Side-chain swaps in a nanobody against a BON domain-containing protein

The site on this BON domain-containing protein from the Terrabacteria group posed a mixed chemical problem. Its helices presented two tryptophans and a leucine among aspartates and an arginine, so a binder had to cover bulky nonpolar groups while accommodating charges of both signs. All complexes described here were modeled, and the binding outcomes were predicted from them rather than measured.

Target sequence: MTYQIQVQGRLDEDWSDWFSGMTVTFESGVTTLTGPVADQAALRGILTRIWDLNLTLLSVTRGGAL

Starting nanobody (VHH): QVQLVESGGGLVQAGGSLRLSCVVSGSSKDIKGAGWYRQAPGKQRELVAAILLSGKLMYVDSVKGRFTISKDNAKKTVYLQMNSLKPEDTADYFCNLELGPYYLESVWGQGTQVTVSS

Predicted complex (target, then binder):
């Protein structure tokens, strides 16, 4: 299941490994983490790592099957 | 049962250095991933530096160039060398280990206090 997670501010792509290999992109003041998240426990782990960096969470979007 | 004991904190003047140690007991396994975190009064705990499972070192911008994380598996110890200390580095410092493939499994120590005076 693919997720898009957006946080406020810049985060370099070097941090991809911290987020379990999610793709890190930055545009217009917003960083987007994109990639597969296996289940709700894995999602909690990603969110915890966002908060460990004191990042402001803007959105969490789950990709559709279509 | 894995236990972590942090040490090396204390009172130091700005510009000084400290080396924090985190001794791991109760496990025969090599340290793979590890992190140092800090928490100042009234603030949430934040990452300072990490050794990722890949072996890659990561530092938050506020400590980059001043702090160095390392490990010594012969001594079962994780270190944080802190140079050019600033008053804003004042906090309780905690180490944490990644004990499995799941980022939800964490082991925390009791912490060691660092106070940096101006």
């Amino acid at each position: 299941m693919t997720y898009q997670i957006q946080v406020q501010g810049r985060l370099d792509e070097d941090w991809s490994d911290w987020f379990s290999g999610m793709t890190v992109t930055f545009e217009s003041g917003v960083t987007t983490l994109t990639g597969p998240v296996a289940d709700q426990a894995a999602l909690r782990g990603i969110l915890t790592r966002i908060w460990d960096l004191n990042l402001t969470l803007l959105s969490v979007t789950r990709g559709g099957a279509l | 049962q894995v236990q972590l004991v942090e040490s090396g904190g204390g009172l130091v003047q700005a510009g000084g250095s400290l080396r924090l140690s985190c001794v791991v007991s109760g496990s025969s396994k090599d340290i793979k991933g590890a992190g140092w975190y800090r928490q100042a009064p009234g603030k949430q705990r934040e990452l300072v530096a990490a050794i990722l499972l890949s072996g890659k070192l990561m530092y938050v911008d506020s400590v980059k160039g001043r702090f160095t994380i390392s490990k010594d598996n012969a001594k079962k110890t994780v270190y944080l060398q802190m140079n050019s200390l600033k008053p804003e580095d004042t906090a309780d410092y905690f180490c944490n280990l990644e004990l499995g493939p799941y980022y939800l499994e964490s082991v925390w120590g009791q912490g060691t206090q660092v106070t940096v005076s101006s």

Residues are numbered sequentially along each chain, not by an antibody scheme. In the starting model, the binder's CDR2 loop and framework Leu47 lay against target Trp15 and Trp18, while CDR3 reached target Arg44 and Arg49. Each round applied one or more swaps to the working design, meaning the best design up to that point.

Round 1 combined L52Y, Y59W and Y103F. In CDR2, Leu52 had rested on target Asp17 and Trp18, and Tyr59 had grazed target Trp15; in CDR3, Tyr103 had lain against target Arg49. The variant ranked far lower than the start and was dropped. It could not be placed reliably on the target, leaving no contacts from which to apportion the loss.

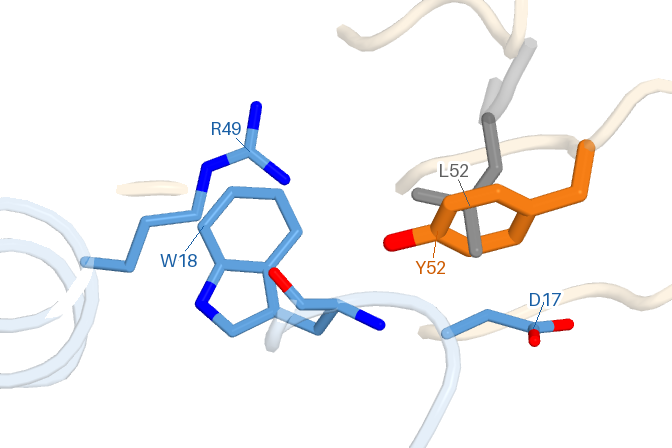
The L52Y swap, with the old side chain in gray, the new one in orange, and target Asp17, Trp18 and Arg49 in blue. These views use one predicted model apiece and draw its polar contacts as dashes; only those that persist from model to model count as bonds in the text.

Round 2 made the single swap M58N in CDR2, where methionine had contacted target Asp14 and Trp15. Computed binding went down sharply. No dependable pose emerged, but a short, polar amide was probably a poor substitute for a nonpolar chain beside a tryptophan ring.

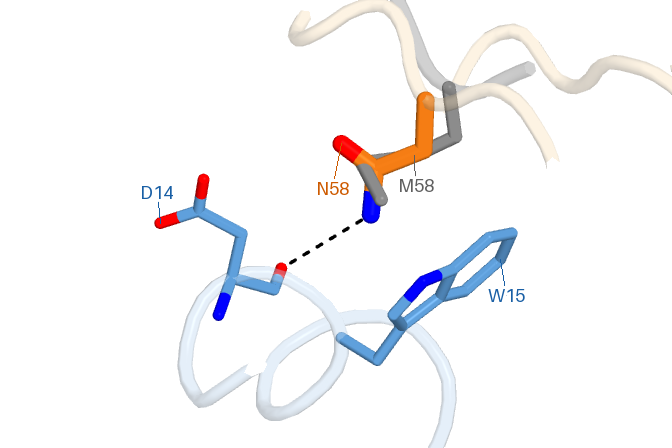
The M58N swap beside target Asp14 and Trp15.

Round 3 tested L52F alone, replacing the leucine that sat against target Asp17 and Trp18. This swap was predicted to diminish binding greatly, and the model settled on no clear complex. Together with round 1, it suggested that a large, rigid ring fitted this position less well than leucine.

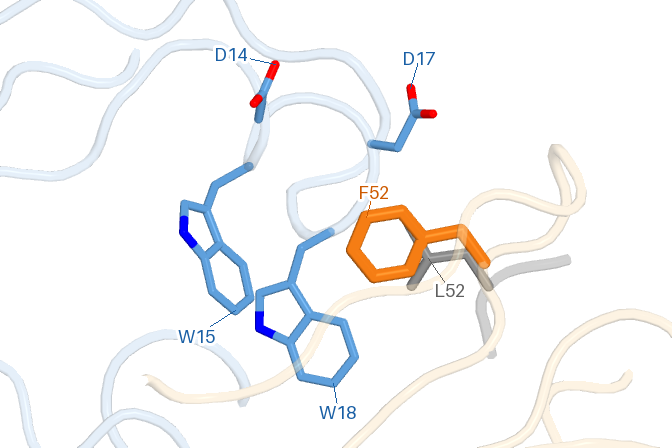
The L52F swap with target Asp14, Trp15, Asp17 and Trp18.

Round 4 paired G33T in CDR1 with L104S in CDR3. Gly33 had made no lasting contact, whereas Leu104 had leaned on target Arg44. The ranking hardly moved, and the starting sequence remained the working design. Neither new residue engaged the target consistently, which implied that the leucine's contact was dispensable.

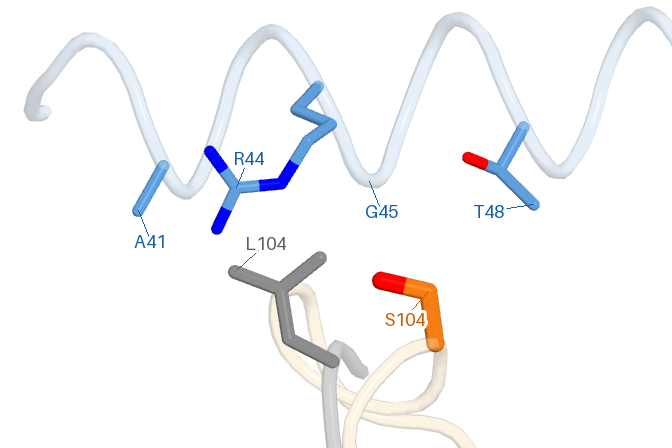
The L104S swap near target Ala41, Arg44, Gly45 and Thr48.

Round 5 changed CDR3 with Y103A, L104S and S106R. Tyr103 and Leu104 had touched target Arg49 and Arg44, respectively, while Ser106 had no regular partner. Computed binding went up, and all three swaps entered the working design. Ala103 only brushed target Thr48, and Ser104 target Arg44 and Thr48, but Arg106 formed a salt bridge with target Asp52. That charge pair was a plausible source of the gain, although S106R was not tested alone.

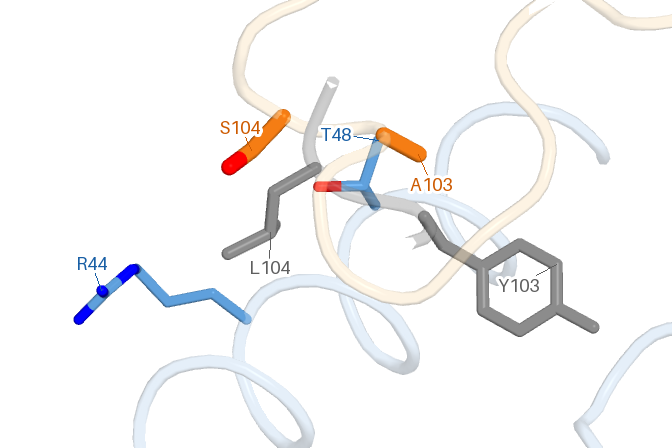
The Y103A and L104S swaps near target Arg44 and Thr48, with the old binder laid onto the new pose.

Round 6 introduced M58F at the methionine adjoining target Asp14 and Trp15. The result was far inferior by the score. Phe58 contacted target Trp15, Asp17 and Trp18, but binder Lys56 lost its hydrogen bond to the backbone of target Asp14. The ring may have displaced its neighbors, so nonpolar character alone seemed insufficient here.

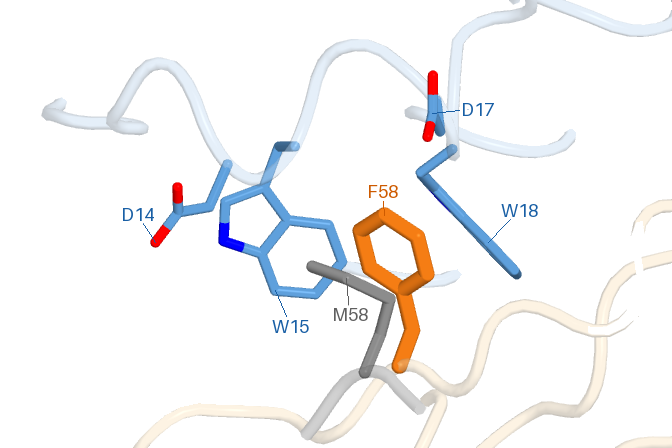
The M58F swap among target Asp14, Trp15, Asp17 and Trp18.

Round 7 brought L99I and P101E into CDR3. Leu99 had lacked a stable contact, and Pro101 had only skimmed target Ala42, Gly45 and Arg49. Computed binding stayed about level, and the swaps were not kept. Neither Ile99 nor Glu101 held on to the target, consistent with a peripheral role for both positions.

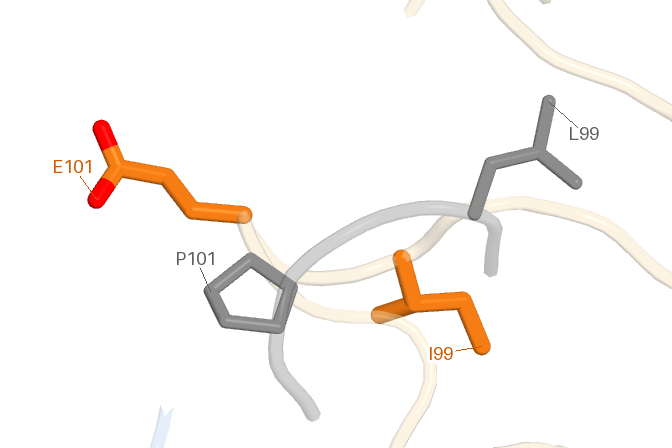
The P101E and L99I swaps, with the old binder laid onto the new pose and no target residue near enough to draw.

Round 8 applied L53S and M58L in CDR2. Binder Leu53 had no persistent contact, while Met58 still lay on target Asp14 and Trp15. The pair ranked higher and was carried forward. Ser53 also found no partner, but Leu58 now sat against both target Trp15 and Trp18. A compact aliphatic branch probably suited the two rings, though a contribution from the serine could not be excluded.

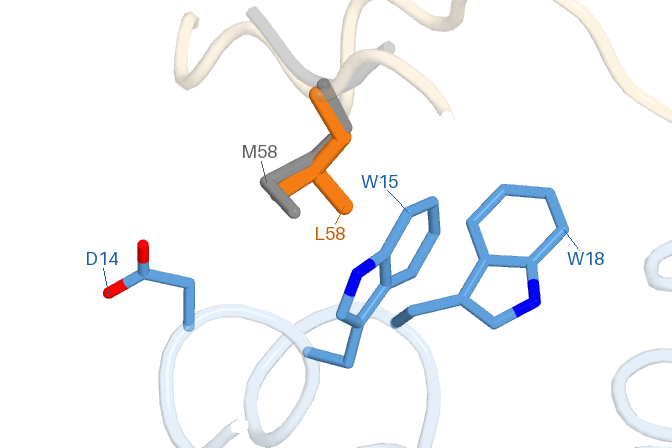
The M58L swap with target Asp14, Trp15 and Trp18.

Round 9 joined L52I to R106T. Binder Leu52 had covered target Asp17 and Trp18, and Arg106 had paired with target Asp52. Computed binding went down steeply. Ile52 retained the leucine's partners, whereas Thr106 made no steady contact. The missing salt bridge was the more visible explanation, but isoleucine's different branching might also have mattered.

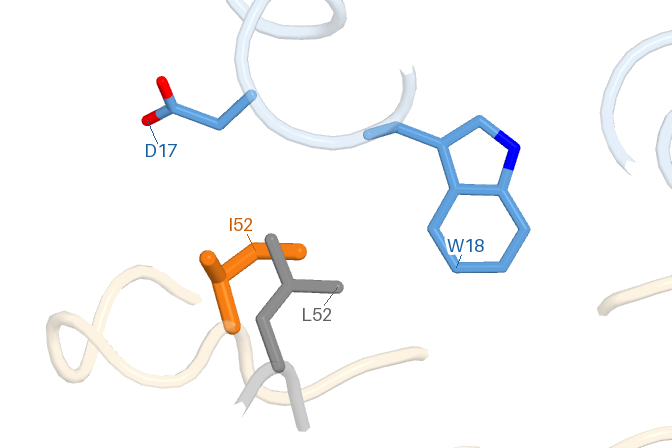
The L52I swap against target Asp17 and Trp18.

Round 10 tried L58F with R106K, altering the leucine on target Trp15 and Trp18 and the arginine bridged to target Asp52. The variant ranked far lower, and its pose shifted. Phe58 met target Trp15 and Leu53, while Lys106 lay near the like-charged target Arg49 without the salt bridge. Binder Leu52 moved from target Asp17 to Asp14 and Trp15, and binder Ser53 gained a hydrogen bond to target Asp17, but binder Tyr37 and Lys56 lost theirs to target Asp52 and Asp14. Keeping a positive charge at position 106 was apparently not enough, at least alongside Phe58.

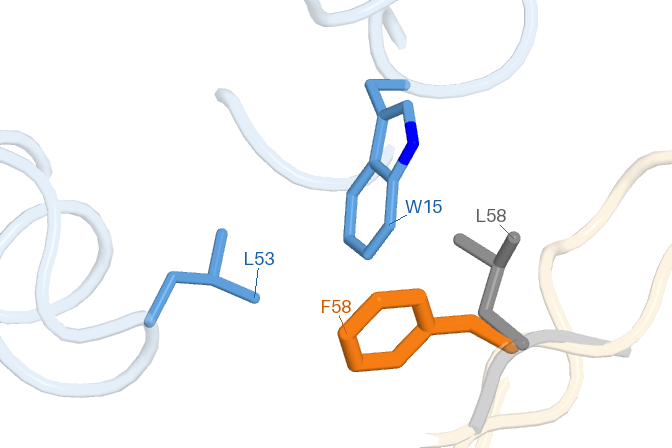
The L58F swap near target Trp15 and Leu53, with the old binder laid onto the new pose.

Round 11 comprised Y59M, E98R and Y102H. Binder Tyr59 had lightly touched target Trp15, Glu98 had formed a salt bridge with target Arg49, and Tyr102 had rested on target Ala42. The set was predicted to diminish binding severely and yielded no trustworthy pose. Putting an arginine opposite another arginine was the likeliest cause, though the other swaps could have shared in it.

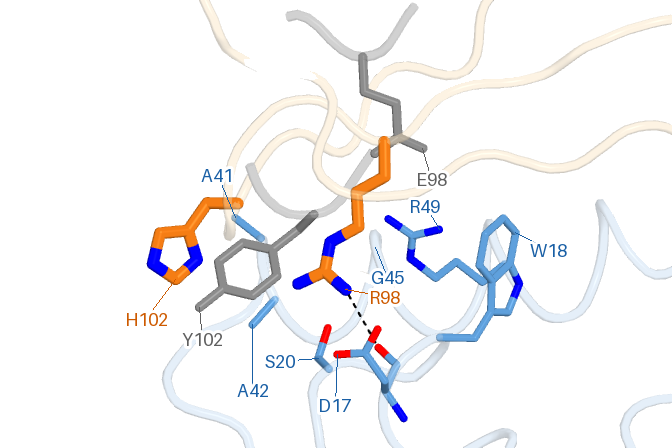
The Y102H and E98R swaps, with target residues including Trp18, Ala42 and Arg49.

Round 12 made L52H and R106N, at the leucine beside target Asp17 and Trp18 and the arginine paired with target Asp52. By the score, this design was greatly inferior. His52 kept both neighbors and added a hydrogen bond to the backbone of target Asp17. Asn106, however, had no lasting contact, and among other rearrangements binder Tyr37 lost its hydrogen bond to target Asp52. The new bond seemingly could not compensate for leaving that aspartate poorly partnered.

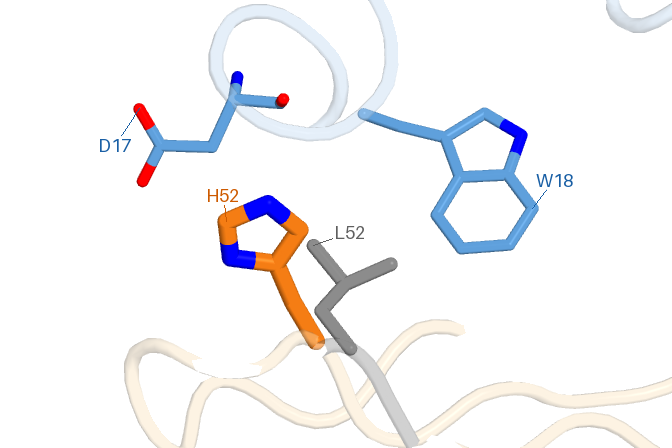
The L52H swap next to target Asp17 and Trp18.

Round 13 placed S28V in CDR1, where the serine had made no consistent contact with the target. The swap was predicted to boost binding and joined the working design. Val28 made no such contact either, so the interface did not explain the gain. An effect on the loop's shape was possible but conjectural.

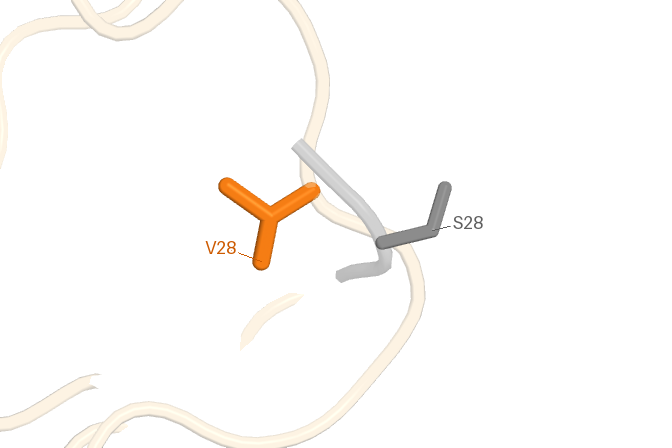
The S28V swap, with no target residue close enough to draw.

Round 14 combined A50L, Y102V and A103I. Ala50 in CDR2 had abutted target Trp18, while Tyr102 and Ala103 in CDR3 lay against target Ala42 and Thr48, respectively. Computed binding went far down. Leu50 reached both target Trp15 and Trp18, but binder Leu47 lost its hold on the latter, Val102 had no regular partner, and Ile103 merely grazed target Ala41. Gains elsewhere included a salt bridge from binder Asp61 to target Arg10. Crowding at the tryptophans or the loosened CDR3 contacts could have outweighed them.

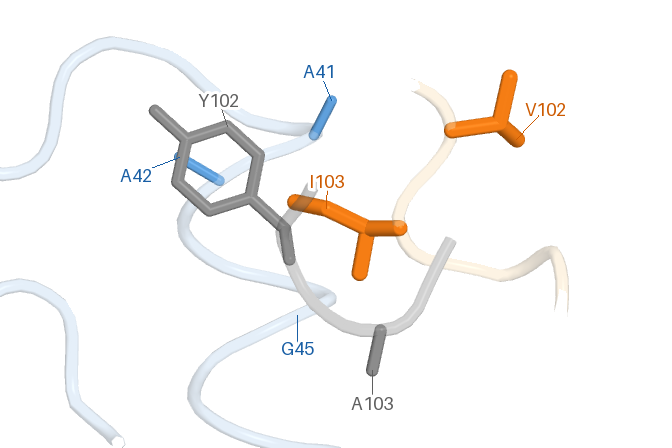
The Y102V and A103I swaps near target Ala41, Ala42 and Gly45, with the old binder laid onto the new pose.

Round 15 introduced A50I, L58R and R106E. Binder Ala50 had touched target Trp18, Leu58 had spanned target Trp15 and Trp18, and Arg106 had bridged to target Asp52 while lying near target Arg49. The variant ranked far lower, with no credible placement. Added bulk and charge at the tryptophans, and a carboxylate facing an aspartate, were all plausible liabilities that this round could not separate.

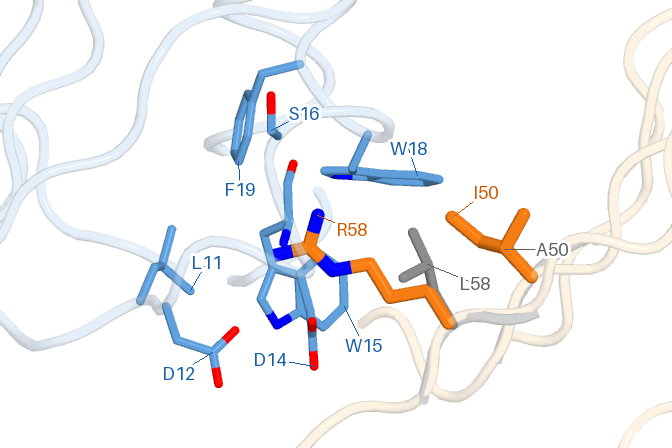
The L58R and A50I swaps, laid onto the earlier design's pose, with target residues including Asp14, Trp15, Trp18 and Phe19.

Round 16 shortened a CDR3 side chain with E105D; the glutamate had no stable target partner. The design ranked lower and was set aside. Asp105 likewise had none, while binder Leu47, Tyr102 and Ala103 gained contacts with target Asp52, Ala41 and Gly45, respectively. These changes did not account for the decline.

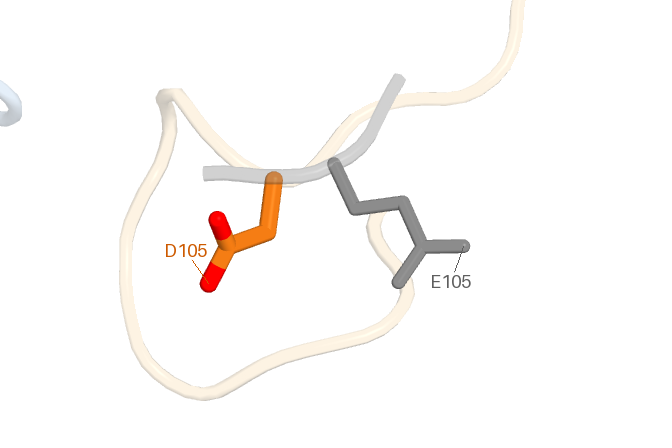
The E105D swap, with no target residue within drawing distance.

Round 17 paired Y59H with A103D. Binder Tyr59 had just reached target Trp15, and Ala103 had sat on target Thr48. The swaps were predicted to diminish binding substantially. His59 preserved the marginal contact, but Asp103 only skimmed the threonine. A carboxylate, which is costly to strip of water, may have been ill suited to the alanine's place, although the histidine's share was unresolved.

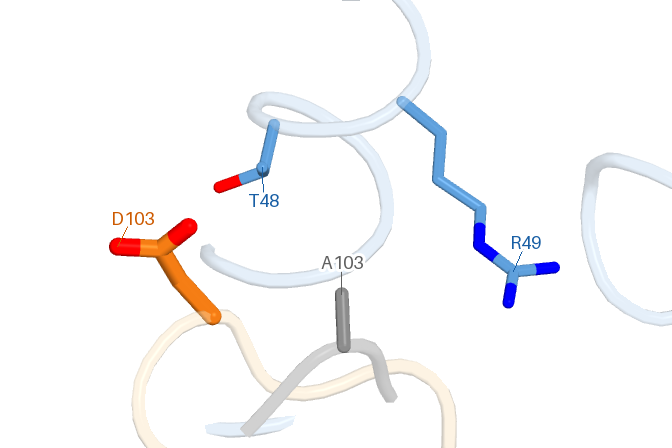
The A103D swap beside target Thr48 and Arg49.

Round 18 altered CDR1 with K32E and G33T, at positions that had not steadily engaged the target. The variant was roughly equivalent by the score and was not adopted. Thr33 formed a hydrogen bond with target Arg49, while binder Glu98 came close to the similarly charged target Asp52. The two effects may have offset each other.

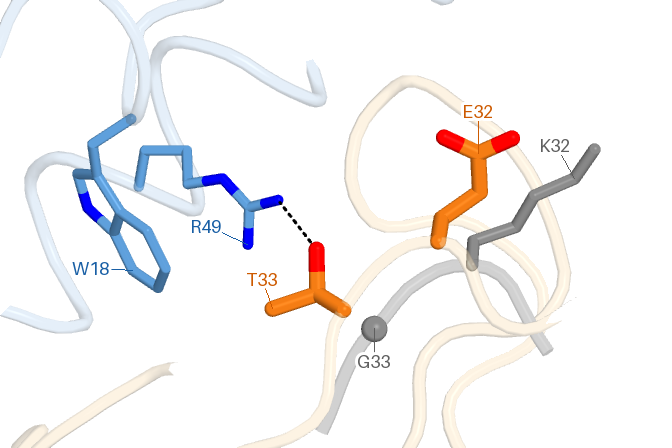
The G33T and K32E swaps with target Trp18 and Arg49.

Round 19 combined A103Y with E105D. Binder Ala103 had contacted target Thr48, and Glu105 had no persistent partner. Computed binding went down by a wide margin. Tyr103 lay against target Arg49, as it had at the start. Because E105D alone had cost less in the same working design, the tyrosine probably added a penalty of its own.

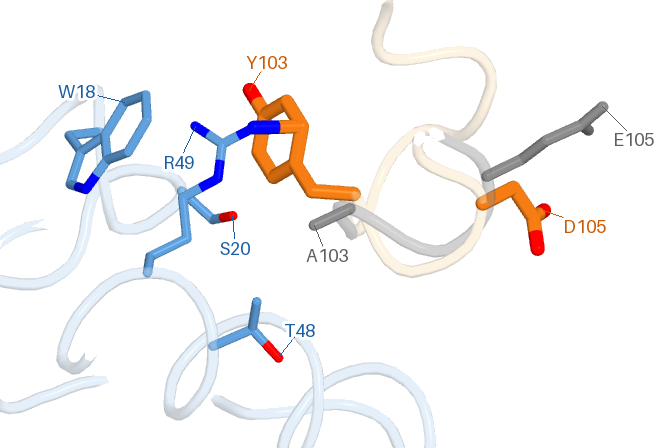
The A103Y and E105D swaps with target Trp18, Ser20, Thr48 and Arg49.

The best design overall was the working design from round 13, which carried S28V, L53S, M58L, Y103A, L104S and S106R. It ranked far higher than the start, and its interface was modeled with confidence.

Final nanobody: QVQLVESGGGLVQAGGSLRLSCVVSGSVKDIKGAGWYRQAPGKQRELVAAILSSGKLLYVDSVKGRFTISKDNAKKTVYLQMNSLKPEDTADYFCNLELGPYASERVWGQGTQVTVSS

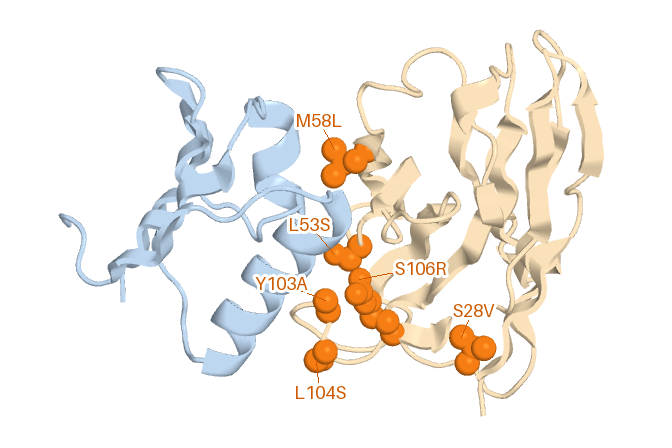
The whole final complex, with the target in pale blue, the binder in pale orange, and side chains that differ from the start as orange spheres.

The predictions favored a binder that covered target Trp15 and Trp18 with modestly sized aliphatic side chains: Leu47, Ala50, Leu52, Leu58 and Val60. Around this patch they favored complementary charges, with binder Lys56 at target Asp17, Glu98 at target Arg49 and Arg106 at target Asp52. The framework added hydrogen bonds from Tyr37 and the Leu47 backbone to target Asp52, and from Glu46 to target Asn54. In CDR3, Tyr102 lay on target Ala42, and a small, uncharged Ala103 suited target Thr48. Binder Val28 and Glu105 were preferred to serine and aspartate, respectively, for reasons the contacts did not reveal.

On the binder, the predictions argued most directly against phenylalanine at position 52 or 58 and asparagine at 58. Less certainly, because the swaps came in groups, they also disfavored enlarging Ala50, reversing the charge of Glu98, putting a bulky or acidic residue at 103, and giving up Arg106.